# Nanobody mutations at the surface of CutA

The target, divalent-cation tolerance protein CutA: MEYIVIFATTPIEDGKKIAKHLIEGKTAVCVNVIPKVYSIFWWEGKIEECDEALLVIKTEKTRLDEVINSIKDIHPYEVPEIIAVSIIGGNKKYLDWLTESLAL

The starting nanobody (VHH): EVQLVESGGGLVQPGGSLRLSCAASGFAIKGKTIIGWVRRAPGKGEELVARIHLFSETTSYADSVKGRFTISADISKNTAYLQMNSLRVEDTAVYYCAKFRRGVSGDPDTIEYWGQGTLVTVSS

The two are predicted to dock like this:
């Protein structure tokens, strides 16, 4: 089984709500919410800054499209940041728990 | 074609209540939607009255209406609402439904679509 971490940013007040939405929908098993990050980015030719929450989403690679679509359906941004990286390994019992939890 | 059609405006006495409706067509109101109300009073500019992000239920209200107005939406009817209680003469305006968009973090919400407006008159 291939496992992934998905990173997504949200407005601060939406982070926990979106995390819970993903867990309740069984598209992800565990979501950490970092309650405040500083986002610095280019927008319309200027450097912009804002405070956001960061979601650290753990799931199976096969759930990637479901997670993306679930976030896009409720995220207030037109172009939300949703990017994935592979988990190349880890604690076997934790990773087995991810698979078992999604199979229910 | 996207349309926002307001209804429920009219004449009401001070202290009264009125409920505005905004029926959307050409798009589905859903969790990501940001929708709200802007008003224009005679001789005054535009004022953002109320706005809601449906999934989070995060709302924003003008200070002048806090505690008196409530924004809501019904996804199944594709309609947004503004409940206006304890109305004052100063609330007299044309009220416009608006669909907002927020491109990326840091951007202010901008109005993507405007309704035609409904007149609310508060007078004795």

The site on CutA includes a helical patch around D14, K17, H21 and I74, a loop from H75 to E81, and strands bearing aromatic F41 and W43 and acidic E48 and E52. The nanobody's CDR1 and CDR2 loops meet the helical patch, while CDR3 follows the target loop to the strands.

Structures and binding effects alike are computed by a model, not measured. Each step mutates the parent, meaning the best design so far. Numbering is sequential along each chain, not by an antibody scheme.

## Step 1: K30->S + K32->W + R101->Y

Problem: In CDR1, K30 has no lasting contact, while K32 rests against target D73 and I74 and shares a backbone hydrogen bond with D73. R101 in CDR3 touches target E78. What happens when all three lose their charge?

Solution: Predicted binding is reduced, and the parent stays. The variant cannot be placed reliably, so contacts offer no explanation. Losing positive charge near acidic residues may contribute.

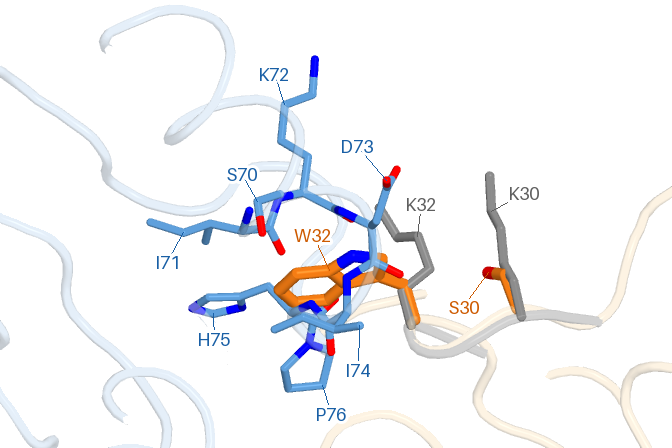
K32->W and K30->S overlaid on the parent's pose near target D73 and I74, with old side chains gray, new ones orange and target residues blue. In every panel, a dashed line is a polar contact in that particular model; the discussion ignores those that don't recur across predictions.

## Step 2: F55->L + R102->K

Problem: F55 in CDR2 nestles among target K17, I18, H21 and I74. R102 in CDR3 lies against target Y77 and pairs its backbone with that of E78. What do two conservative mutations do?

Solution: They reduce predicted binding and are dropped. No dependable pose emerges. Leucine may fill the helical patch less fully than a ring, but its effect cannot be separated from the lysine's.

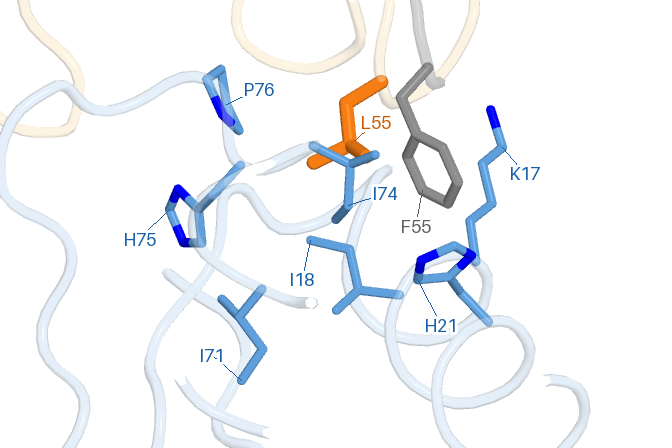
F55->L overlaid on the parent's pose beside target K17, I18, H21 and I74.

## Step 3: K32->D

Problem: Binder K32 sits against target D73 and I74. What follows from reversing its charge?

Solution: Predicted binding is reduced, so lysine stays. The pose is uncertain, though repulsion between the new aspartate and target D73 is a plausible cause.

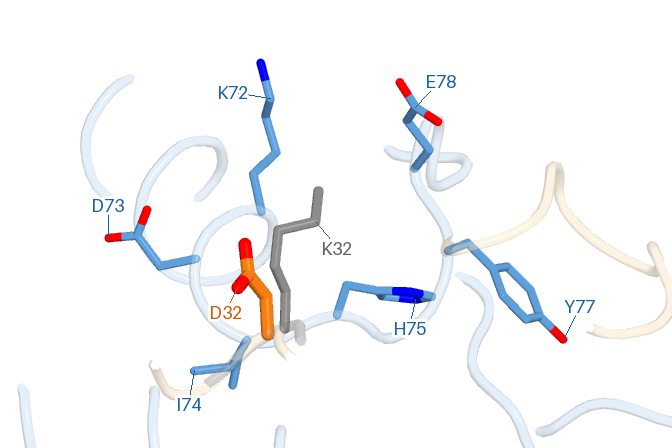
K32->D near target K72, D73, I74 and E78.

## Step 4: K32->N + S105->K + P108->F

Problem: K32 contacts target D73 and I74. In CDR3, S105 hydrogen-bonds to target E52 and touches Y77, while P108 has no regular partner. How does this combination fare?

Solution: Predicted binding is improved, and all three mutations carry forward. N32 keeps the old contacts and adds a hydrogen bond to the backbone of target K72. K105 forms salt bridges with target E52 and E81, hydrogen-bonds to T9 and touches F41, while F108 meets target E48. Lysine probably suits that acidic spot, although this step isolates no single mutation.

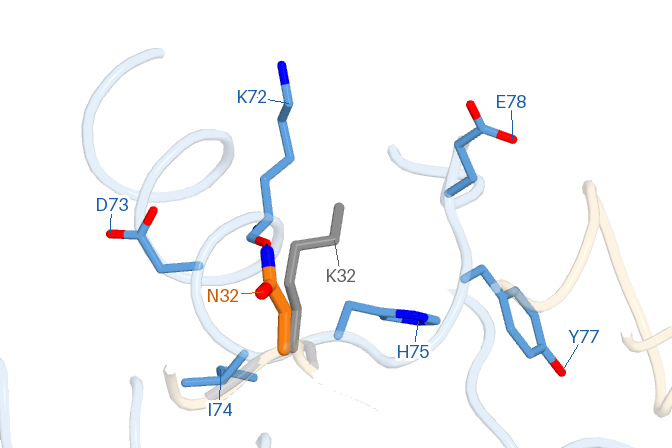
K32->N beside target K72, D73 and I74.

## Step 5: G103->V

Problem: G103 in CDR3 only grazes target W43, Y77, E78 and V79. What does a branched side chain do here?

Solution: It improves predicted binding and joins the parent. V103 leans on target W43 and makes backbone hydrogen bonds with E78 and V79. Nearby, binder K105 gains packing against target C50 and E52 but loses its bond to T9. Valine favors an extended backbone, which may steady the pairing with the target loop.

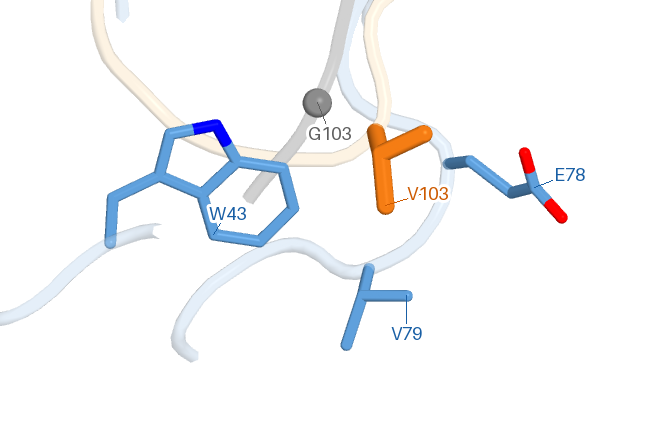
G103->V with target W43, E78 and V79.

## Step 6: L54->V

Problem: L54 in CDR2 makes no sustained contact with CutA. Does shortening it matter?

Solution: Predicted binding is improved, and V54 is kept. It has no regular target partner either, so contacts do not explain the gain. An indirect effect on its binder neighbors H53 and F55 is possible.

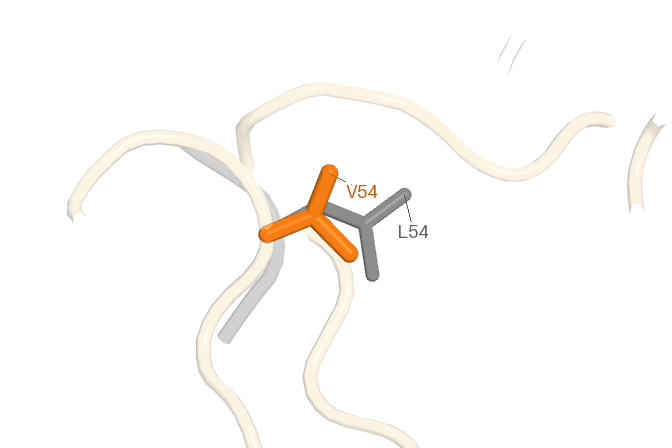
L54->V, with no target residue near enough to be drawn.

## Step 7: T58->S + R102->Y + K105->A

Problem: T58 in CDR2 touches target E13 and hydrogen-bonds to D14. R102 lies along target Y77 and E78, and K105 bridges to target E52 and E81. What comes of replacing all three?

Solution: Predicted binding is greatly reduced, and the parent stands. S58 keeps the D14 bond but leaves E13, and Y102 retains the arginine's contacts. A105 loses the salt bridges, and binder F108 parts from target W43 and E48. The missing lysine is the likeliest cause, though not an isolated one.

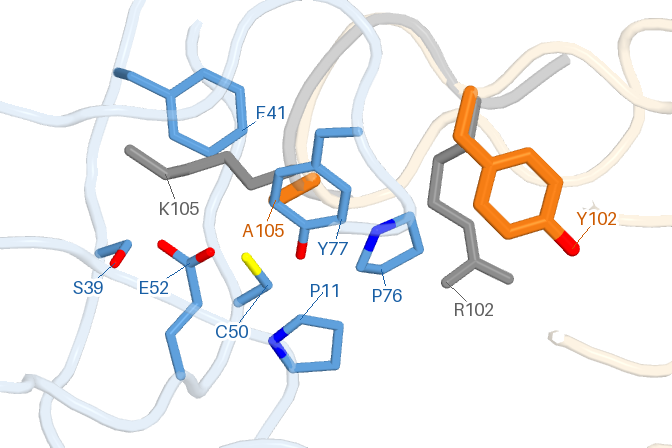
K105->A and R102->Y near target F41, E52 and Y77.

## Step 8: K105->W

Problem: Besides its salt bridges, K105 lies against target S39, F41, C50, E52 and Y77. How does a large aromatic side chain compare?

Solution: Tryptophan sharply reduces predicted binding and is discarded. W105 touches only target F41 and C50, and binder F108 loses target E48. Bulk apparently cannot replace charge pairing here.

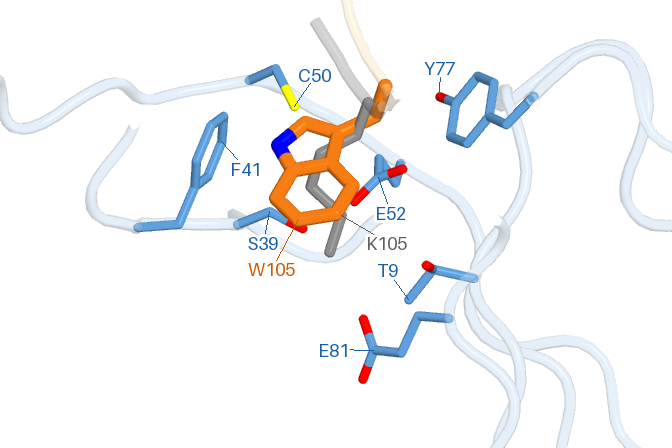
K105->W among target F41, C50, E52 and E81.

## Step 9: F108->H + D109->I

Problem: In CDR3, F108 rests on target F41, W43 and E48, while D109 has no persistent contact. What if the ring becomes polar and its neighbor hydrophobic?

Solution: Predicted binding is improved, and both mutations enter the parent. H108 gives up target F41, stays against W43 and E48, and adds a hydrogen bond to E48. I109 finds no steady partner. The new bond may help, as may removing a negative charge near an acidic surface.

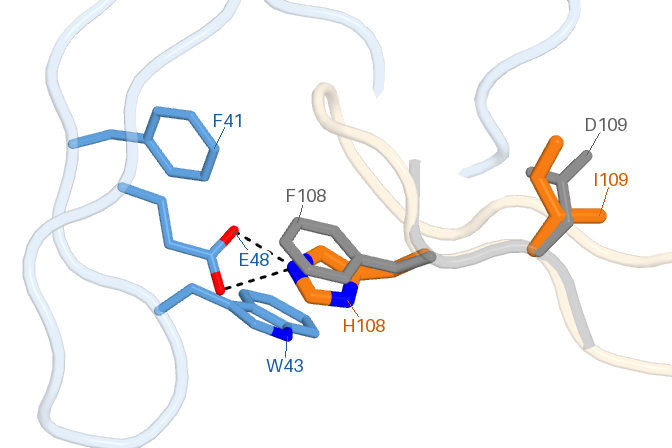
F108->H and D109->I with target F41, W43 and E48.

## Step 10: S56->E + K105->D

Problem: S56 in CDR2 hydrogen-bonds to target D14 and, through its backbone, to K17. K105 pairs with target E52 and E81. What happens when both become acidic?

Solution: Predicted binding is greatly reduced, and neither is kept. There is no trustworthy pose to inspect, but both mutations would put negative charge beside target carboxylates, suggesting repulsion.

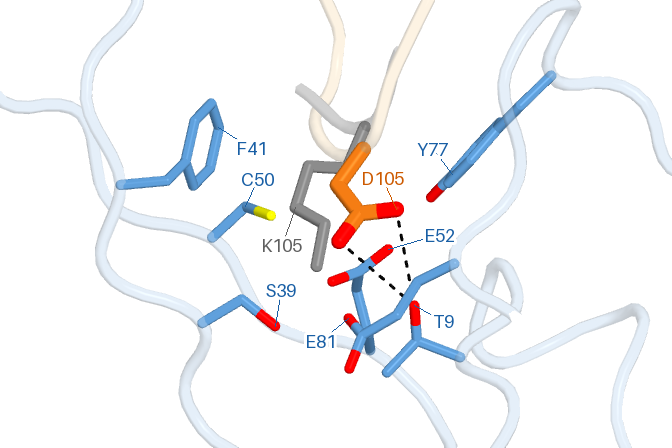
K105->D near target F41, E52, Y77 and E81.

## Step 11: G106->L

Problem: G106 in CDR3 just brushes target F41 and C50. What does a hydrophobic side chain change?

Solution: Predicted binding is reduced, so glycine remains. L106 reaches target F41, W43 and E48, but binder H108 loses its hold on W43 and E48, including the hydrogen bond. Leucine seems to displace a more useful neighbor.

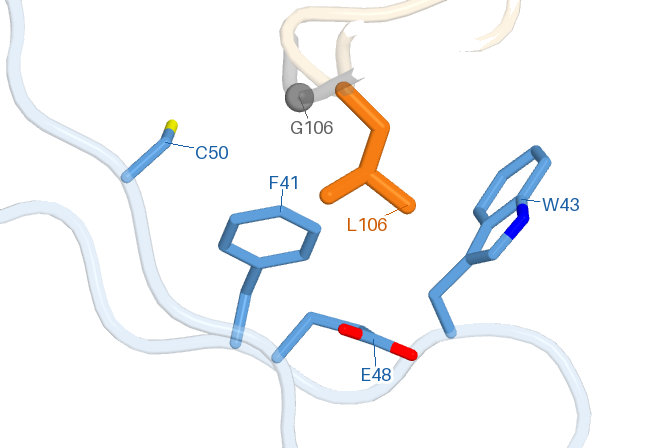
G106->L beside target F41, W43, E48 and C50.

## Step 12: V104->W

Problem: V104 in CDR3 touches target W43. What is the effect of enlarging it?

Solution: Predicted binding is essentially unchanged, and the parent keeps valine. W104 spreads across target F41, W43 and V79. There appears to be room for a ring, but broader contact brings no clear benefit.

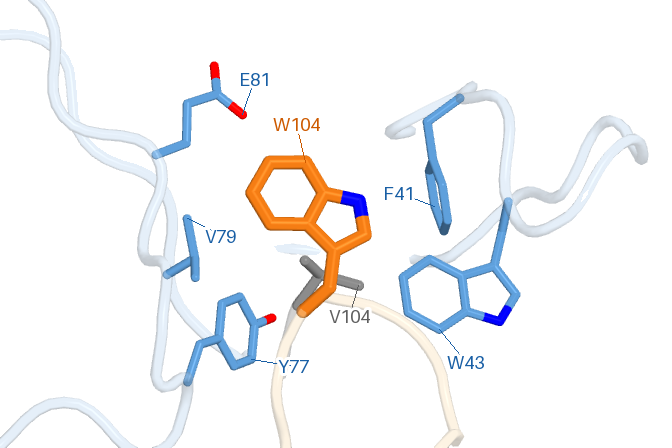
V104->W with target F41, W43 and V79.

## Step 13: R102->V + V103->H

Problem: R102 lies against target Y77, and the backbones of R102 and V103 pair with the target loop at E78 and V79. Do their side chains matter?

Solution: The pair reduces predicted binding and is set aside. The backbone bonds persist, V102 still touches target Y77, and H103 meets target W43 and V79, so the contacts do not explain the loss. Losing arginine's charge or valine's conformational preference could be responsible.

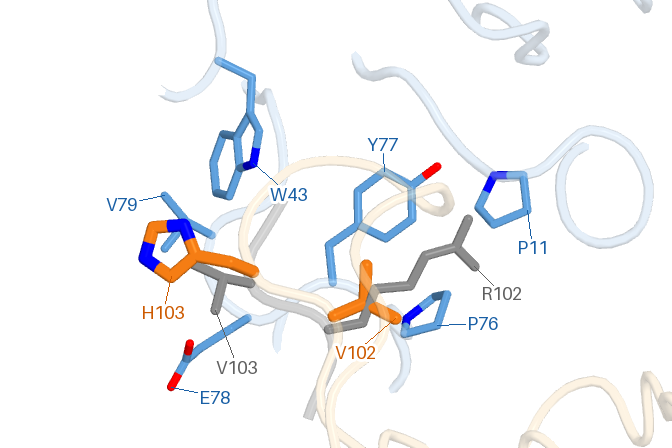
V103->H and R102->V along target W43, Y77, E78 and V79.

## Step 14: T58->R

Problem: Binder T58 touches target E13 and hydrogen-bonds to D14. What does a positive charge do beside these acids?

Solution: It leaves predicted binding about unchanged, and threonine stays. R58 keeps the E13 contact and forms a salt bridge with D14. The cost of ordering and desolvating a long side chain may offset the attraction.

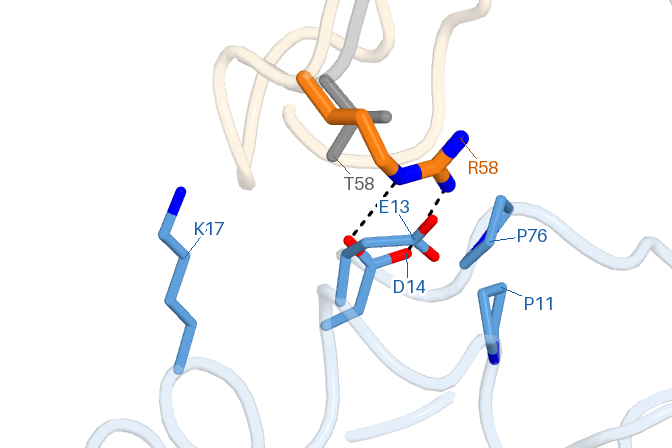
T58->R near target E13, D14 and K17.

## Step 15: K105->N

Problem: K105 lies along target F41, C50 and Y77 and bridges to E52 and E81. How does a neutral, polar residue fare?

Solution: Predicted binding is reduced, and lysine is retained. N105 preserves the packing and hydrogen-bonds to target E52, but forms no salt bridge. This points to lysine's charge and reach as the useful features.

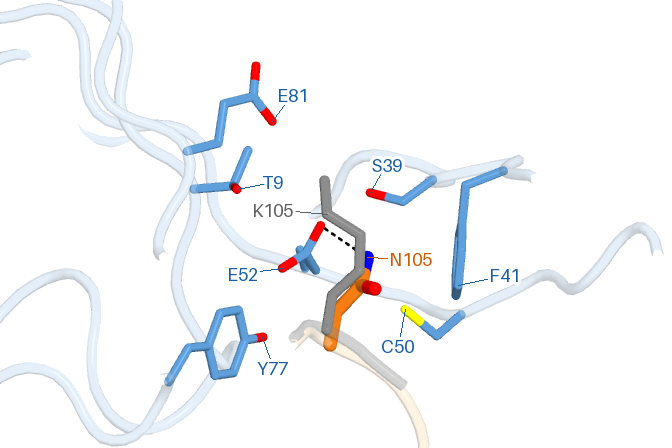
K105->N among target F41, C50, E52, Y77 and E81.

## Step 16: F55->M + H108->W

Problem: F55 contacts target K17, I18, H21 and I74. H108 touches target W43 and hydrogen-bonds to E48. What if one ring becomes a flexible chain and the other grows?

Solution: Predicted binding is strongly reduced, and the parent holds. M55 keeps target H21 and I74 but loses K17 and I18. W108 stays against target W43 and E48 without the hydrogen bond. Either loss, or both, could account for the result.

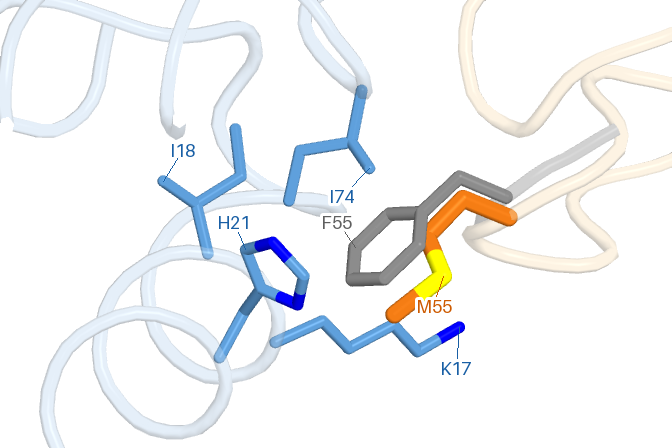
F55->M beside target K17, I18, H21 and I74.

## Step 17: G31->V

Problem: G31 in CDR1 makes only glancing contact with target D73 and I74. What does valine do in its place?

Solution: It greatly reduces predicted binding and is not kept. V31 rests on target I74, but binder N32 loses its hydrogen bonds to the backbones of target K72 and D73. Glycine probably permits a loop shape or close approach that those bonds need.

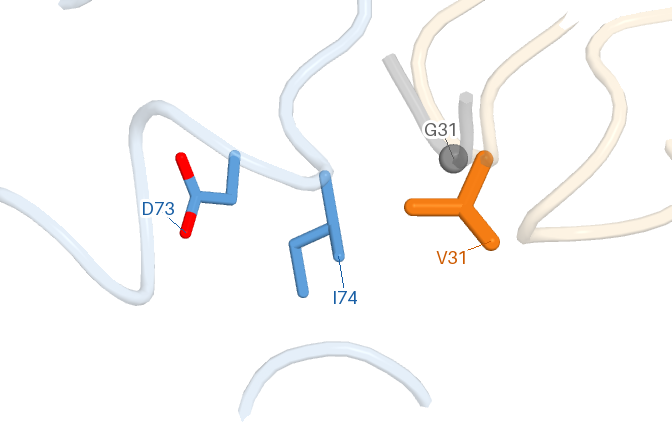
G31->V with target D73 and I74.

## The resulting design

The best design is the one from step 9: EVQLVESGGGLVQPGGSLRLSCAASGFAIKGNTIIGWVRRAPGKGEELVARIHVFSETTSYADSVKGRFTISADISKNTAYLQMNSLRVEDTAVYYCAKFRRVVKGDHITIEYWGQGTLVTVSS

Relative to the start, it carries K32->N + L54->V + G103->V + S105->K + P108->H + D109->I. Its predicted binding is greatly improved, and its interface is modelled with confidence.

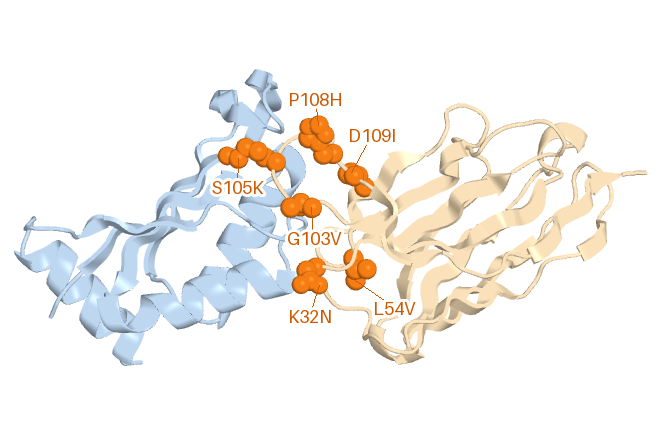
The whole final complex, with CutA pale blue, the nanobody pale orange and side chains that differ from the start as orange spheres.

## What CutA wants from a binder

In CDR3, the predictions favor lysine at 105, long and positive enough to pair with target E52 and E81. They also favor valine at 103, where the backbone pairs with target E78 and V79, and glycine at 106, which seems to leave room for binder H108 to bond with target E48.

At the helical patch, they favor glycine at binder position 31, a neutral hydrogen-bonding asparagine at 32 and an aromatic phenylalanine at 55. Support for N32, F55 and H108 comes only from combined mutations, and V54 helps without an evident contact.

The predictions argue against acidic residues at binder positions 32 and 105, against neutral replacements for K105, and against side chains that gain a contact at the cost of a neighbor's hydrogen bonds. Extra bulk at 104 and positive charge at 58 are tolerated but bring no clear predicted gain.